# Side-chain substitutions in a minibinder against Cmr5

Target, the CRISPR type III-B/RAMP module-associated protein Cmr5 from Pyramidobacter: MLTNGQKMARAAFTAVKKVCAGGKYEDYKRFALSFPCLIHSCGLVQAATFADAKGQTKYLEGLQEVLQNVETGCSDDLVASAREADLKEYMRLSRRALEAAAWIKRCCESLDGAENGGPR

Starting binder, 90 residues: NKIMKFRRLLKRRFLREGDDTGPLDPKTVARILKEAQAEFIAENGGEEDEEVRKILRDMAEEFSQNPDAIPDLLEMYRFQISRQGEAESQ

Structure prediction before any mutation:
Amino acid sequence: MLTNGQKMARAAFTAVKKVCAGGKYEDYKRFALSFPCLIHSCGLVQAATFADAKGQTKYLEGLQEVLQNVETGCSDDLVASAREADLKEYMRLSRRALEAAAWIKRCCESLDGAENGGPR
Amino acid sequence: NKIMKFRRLLKRRFLREGDDTGPLDPKTVARILKEAQAEFIAENGGEEDEEVRKILRDMAEEFSQNPDAIPDLLEMYRFQISRQGEAESQ
Repeated sequence: MLTNGQKMARAAFTAVKKVCAGGKYEDYKRFALSFPCLIHSCGLVQAATFADAKGQTKYLEGLQEVLQNVETGCSDDLVASAREADLKEYMRLSRRALEAAAWIKRCCESLDGAENGGPR
Repeated sequence: NKIMKFRRLLKRRFLREGDDTGPLDPKTVARILKEAQAEFIAENGGEEDEEVRKILRDMAEEFSQNPDAIPDLLEMYRFQISRQGEAESQ
């Protein structure tokens, strides 16, 4: 029996490893390290819309996959899900998205420690 | 709501400092967060708000651990202004 945090951590590692194998990891990592702060400062809809406008497709896909492991009702389009949610659903989705973003960030930091000799 | 009000205060302060002083170092960011908190409390009848305080603590920790998030935040704020201008155009 896995907790929501354990489900998110496993999904986050899977998502990050896919990007590492794909070869554009540095740009992904830089954005992933910033994204929790963007959610804190501006909320989920604004942060996700910004990610989409910046072409951070791999990041959004990974975030959505992590959320789908623990969040009923999250579609393949996080921005649309956040815009269409009523207030209670939006607050829950935002809390889960922040947790998912934090796990993705931790996974990036963990891989840096293993491959590059430590965090930046 | 109070969170939206606080975020607007933050955005205004970050944009003002980002325009006038060049790159925002960690000490300037910490000052902005502290001043935004003080302004929010003054406008909120002298009372703190638990959710606002949590946001401030989390942001302060994130900026301390990852100063490279500061340019991304400013870019996002400027992006928001550009979209608002397009939406509000005649």

The site is a largely helical surface of Cmr5, running from L33 to K54 and taking in K105. Binder helices 1, 3 and 4 faced it. All structures were computed, and each outcome was inferred from a model's rating of the interface rather than measured.

Each round was compared with the reference, the best design up to that point. Substitutions always refer to the binder.

## Round 1: M59T

M59, in helix 3, rested against target H40 and S41. With threonine there, the design was less likely to bind, by the model. No reliable pose emerged, but a short, branched side chain probably could not match methionine's reach.

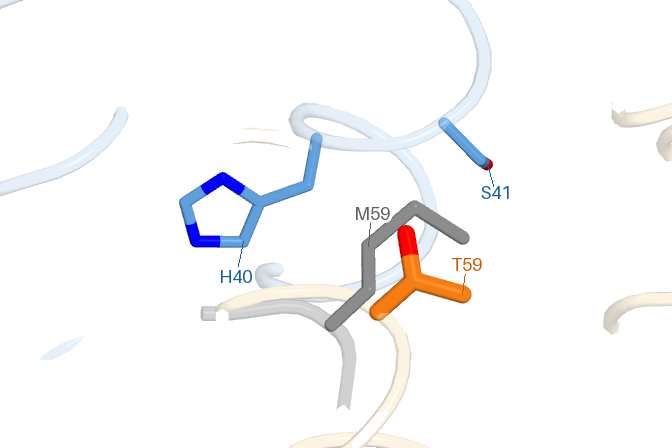
M59T laid onto the earlier pose, with the old side chain gray, the new one orange and target H40 and S41 blue. Throughout, dashed lines are the polar contacts of just the one model drawn; the discussion ignores those that don't recur across predictions.

## Round 2: E75Y

E75, in helix 4, lay against target F50 and K54 and formed a salt bridge with the lysine. Predicted affinity fell sharply with tyrosine. The model could not place this variant with confidence. Removing the charge that paired with K54 is a plausible cause, as is the added bulk.

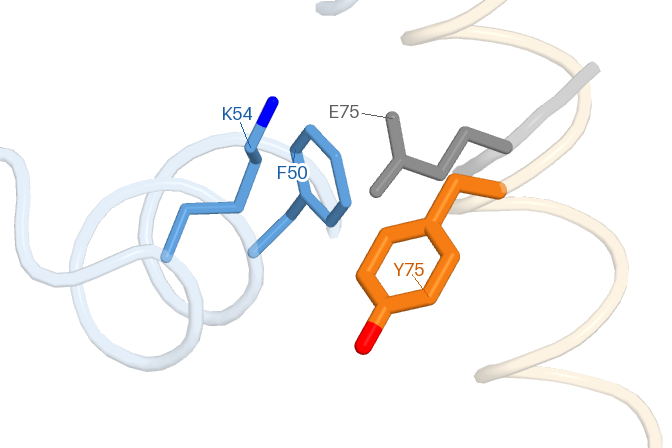
E75Y near target F50 and K54.

## Round 3: Q80V

Q80, in helix 4, only grazed target C42 and Q46. Changing it to valine left the score essentially level. V80 packed against Q46, apparently without adding much, and the starting design remained the reference.

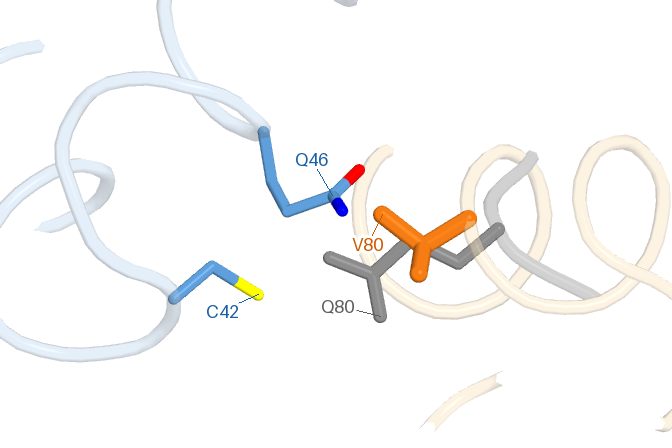
Q80V near target C42 and Q46.

## Round 4: R7V

R7, in helix 1, hydrogen-bonded to the backbone of target I39 and H40 and lay across S41 and C42. The valine variant was far inferior by the score. Its pose was uncertain, but valine has neither arginine's length nor its side-chain hydrogen-bond donors.

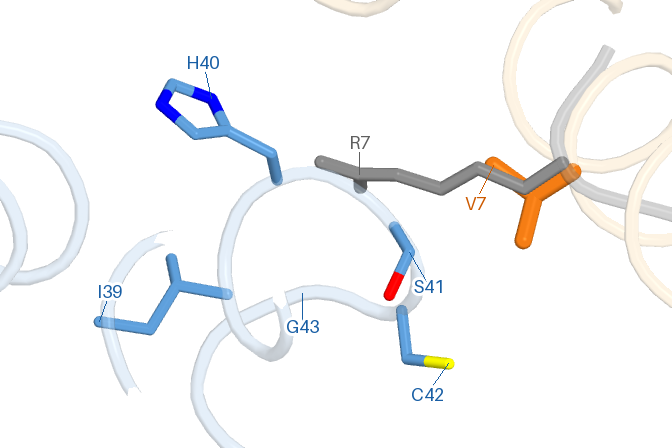
R7V laid onto the earlier pose, with target residues I39 to G43.

## Round 5: N66D

N66, in the loop before helix 4, hydrogen-bonded to the backbone of target L33. Aspartate was predicted to diminish binding. D66 lost that bond and merely brushed target K105. Despite its similar shape, aspartate lacks the amide that can donate to a backbone carbonyl, which may explain the loss.

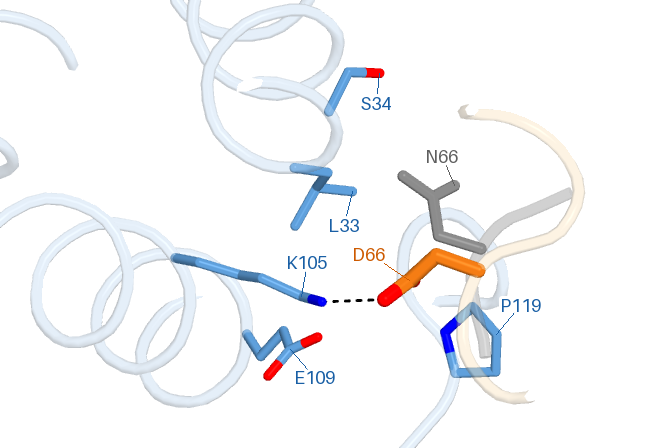
N66D near target L33, S34 and K105.

## Round 6: D72E + F79K

In helix 4, D72 hydrogen-bonded to target S34, while F79 covered target T49, F50 and A53. Predicted affinity fell when both were replaced. E72 still touched S34 but traded the hydrogen bond for a salt bridge with K54. K79 retained only F50, and binder M59 lost contact with target H40. The new charge pair seemingly did not repay these losses, though neither substitution can be blamed individually.

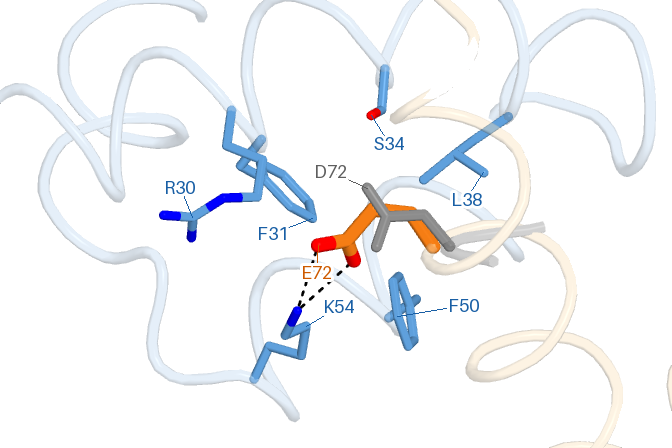
D72E near target S34, L38, F50 and K54.

## Round 7: R7F + D68M

R7 supplied the backbone bonds to target I39 and H40, whereas D68, in helix 4, scarcely reached target S34. The double variant was much less likely to bind, by the model, and had no dependable pose. Round 4 makes the missing arginine the natural suspect, but D68M may have contributed.

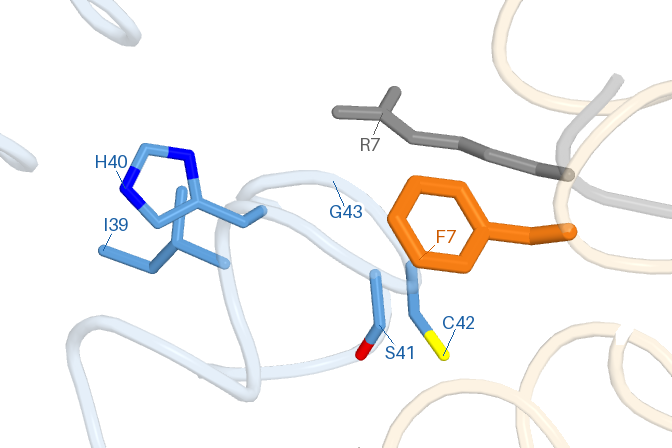
R7F laid onto the earlier pose, with target residues I39 to G43.

## Round 8: A69V

A69, in helix 4, sat against target S34. Valine was predicted to boost binding, and this variant became the reference. V69 kept S34 and also reached C37, suggesting that its two extra methyl groups filled available space beside the fairly nonpolar cysteine.

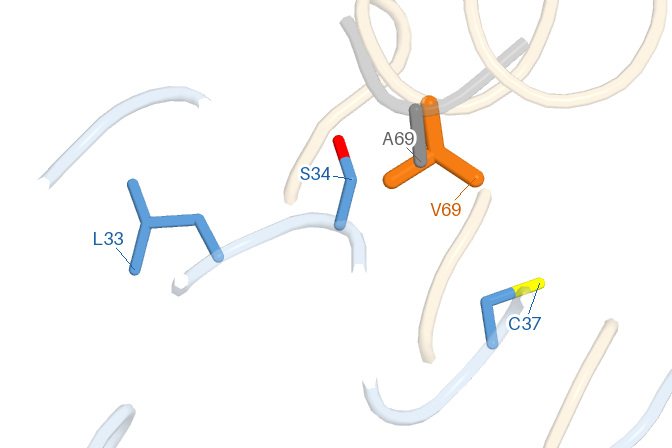
A69V near target L33, S34 and C37.

## Round 9: L73V

L73, one helical turn further on, packed against target L38. The valine variant was superior by the score and took over as the reference. V73 made only glancing contact with C37, L38 and S41, while binder Y77 gained packing against S41. The smaller side chain may have let its neighbors settle closer to the target.

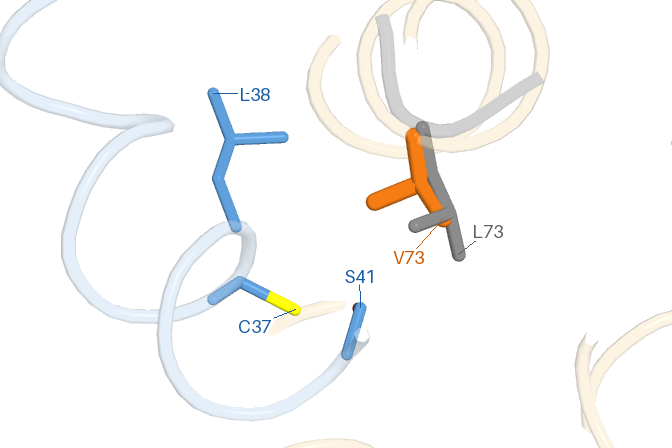
L73V near target C37, L38 and S41.

## Round 10: I55T

I55, in helix 3, touched target H40. Predicted affinity hardly moved with threonine, so isoleucine stayed. T55 preserved the contact, which suggests that a smaller, more polar branched residue can do the same job.

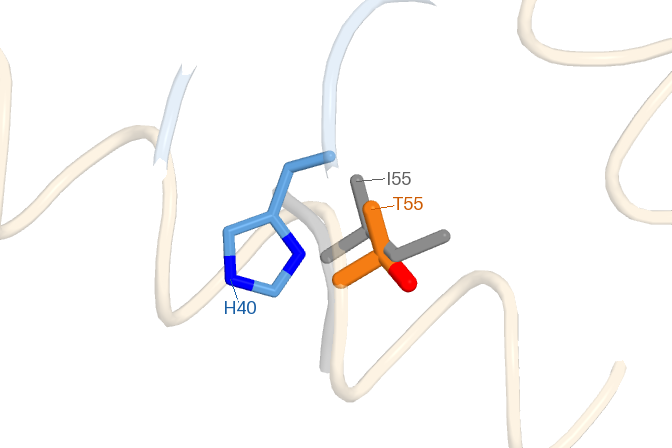
I55T beside target H40.

## Round 11: R7I

This round replaced R7, with its backbone bonds to target I39 and H40, by isoleucine. Predicted affinity dropped steeply. I7 touched only S41, having lost both the bonds and the contact with C42. Nonpolar packing appeared to be a poor exchange for arginine's polar interactions.

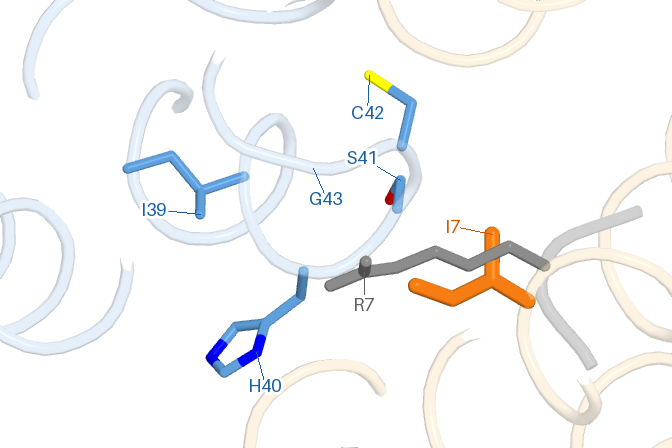
R7I near target residues I39 to G43.

## Round 12: I55F + V73I

I55 lay against target H40, and V73 lightly touched target C37, L38 and S41. Enlarging both gave a design far inferior by the score. F55 still met H40, and I73 packed against C37 and L38, but binder D58 lost H40 and binder M59 lost C37. Either larger residue, or both, may have pushed helix 3 out of position.

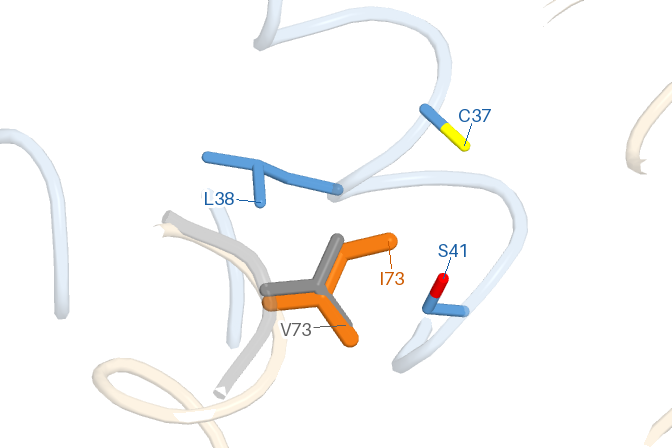
V73I near target C37, L38 and S41.

## Round 13: D58A + Q80V

D58, in helix 3, contacted target H40, and Q80 now rested on target Q46. With both replaced, the design was more likely to bind, by the model, and became the reference. A58 and V80 kept the same partners, so the contacts do not explain the gain. Alanine favors helices more than aspartate does, and Q80V alone was neutral in round 3. That test used an earlier reference, however, so the credit remains with the pair.

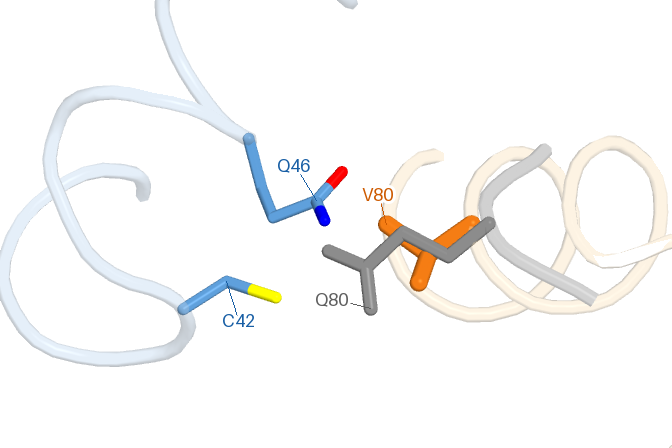
Q80V near target C42 and Q46.

## Round 14: R7L

R7 still linked helix 1 to the backbone of target I39 and H40. Leucine was predicted to diminish binding, though less severely than valine or isoleucine had on earlier references. L7 kept the packing against both S41 and C42, which may have softened the loss of the hydrogen bonds.

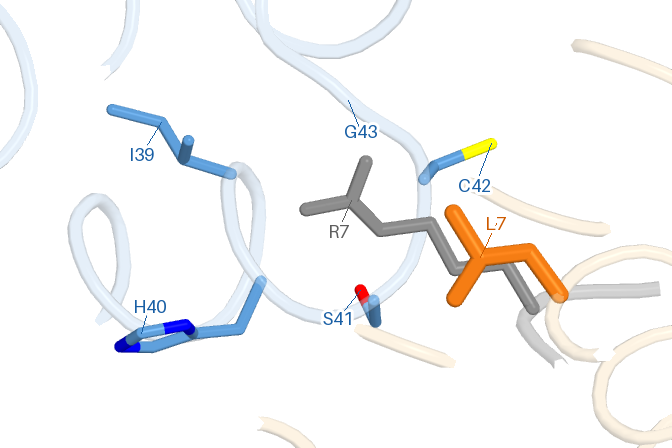
R7L near target residues I39 to G43.

## Round 15: Y77M

Y77, in helix 4, packed against target S41 and C42 and by now hydrogen-bonded to the S41 backbone. Methionine made little difference to the score and was not adopted. M77 only skimmed those residues, and binder R83 came close to the like-charged target R83. These changes look unfavorable and leave the neutral result unexplained.

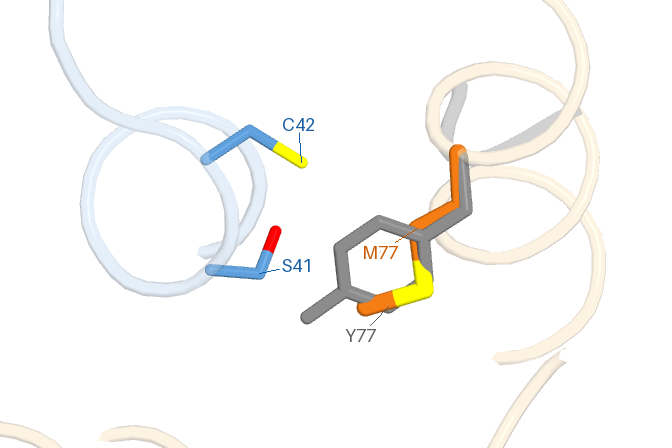
Y77M near target S41 and C42.

## Round 16: F63L

F63, in helix 3, lay against target C37. The leucine variant was inferior by the score. L63 still touched C37, so no partner was lost. The broader aromatic ring may cover the cysteine better or give more support to the binder's own fold.

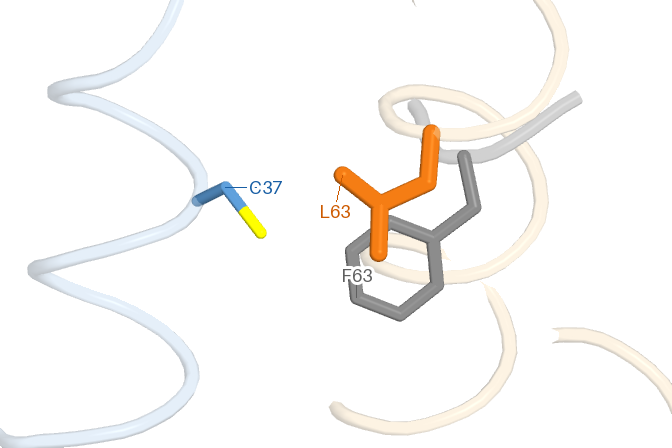
F63L beside target C37.

## Round 17: M76F

M76, in helix 4, nestled among target L38, C42, A47 and F50. Predicted affinity held roughly steady with phenylalanine, and methionine was retained. F76 kept these partners and added Q46. Binder V73 gained packing against target C37, while binder Y77 lost its bond to target S41. The pocket seemed to accept a ring, with gains and losses perhaps cancelling.

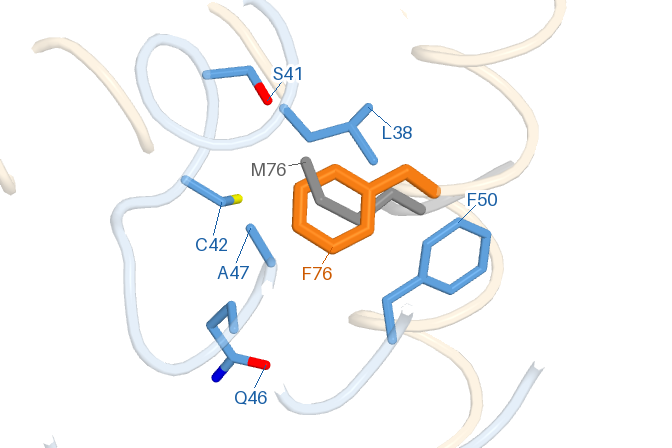
M76F among target L38, S41, C42, Q46, A47 and F50.

## Round 18: M59Y

M59 now spanned target C37, H40 and S41. Tyrosine was predicted to diminish binding greatly. Y59 kept C37 and S41 and hydrogen-bonded to the serine, but it lost H40, and binder Y77 lost its bond to the S41 backbone. Together with round 1, this suggests a space suited to a long, flexible side chain.

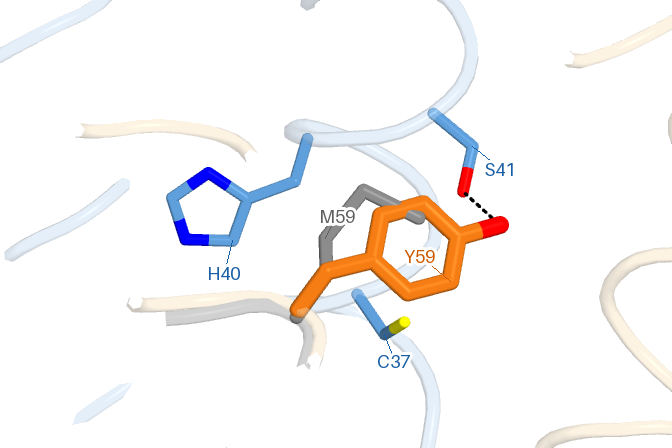
M59Y near target C37, H40 and S41.

## The resulting design

The best design overall came from round 13 and carried D58A + A69V + L73V + Q80V. It was far superior to the start by the score, and its interface was modelled with confidence.

Final binder: NKIMKFRRLLKRRFLREGDDTGPLDPKTVARILKEAQAEFIAENGGEEDEEVRKILRAMAEEFSQNPDVIPDVLEMYRFVISRQGEAESQ

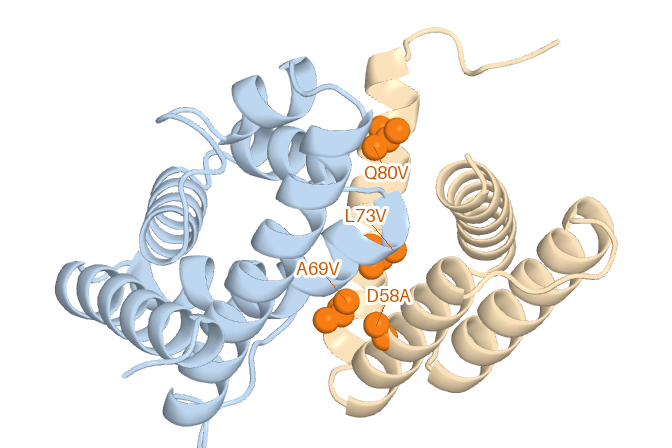
The final complex, with the target pale blue, the binder pale orange and the side chains that differ from the start as orange spheres.

## What Cmr5 wants from a binder

The predictions favor keeping arginine at binder position 7, where it bonds to the backbone of target I39 and H40, and glutamate at 75, opposite target K54. Asparagine was preferred to aspartate at 66, although its bond to target L33 was absent from the final model. Binder E62 paired with target K105 but was never varied.

For packing, the predictions favor flexible methionine at 59, phenylalanine at 63 and valine at 69, all meeting target C37, with a compact valine at 73. Position 76 accepted either methionine or phenylalanine in the pocket lined by target L38, C42, A47 and F50. A58 and V80 were favored as a pair, while 55 tolerated threonine and 77 tolerated methionine.

The changes to avoid, by the model, are nonpolar residues at 7, tyrosine at 75, threonine or tyrosine at 59, and enlarging 55 and 73 together. D72 and F79 are best retained, although they were only tested jointly. Across this surface, a new contact was no guarantee of higher predicted affinity, particularly when existing ones were lost with it.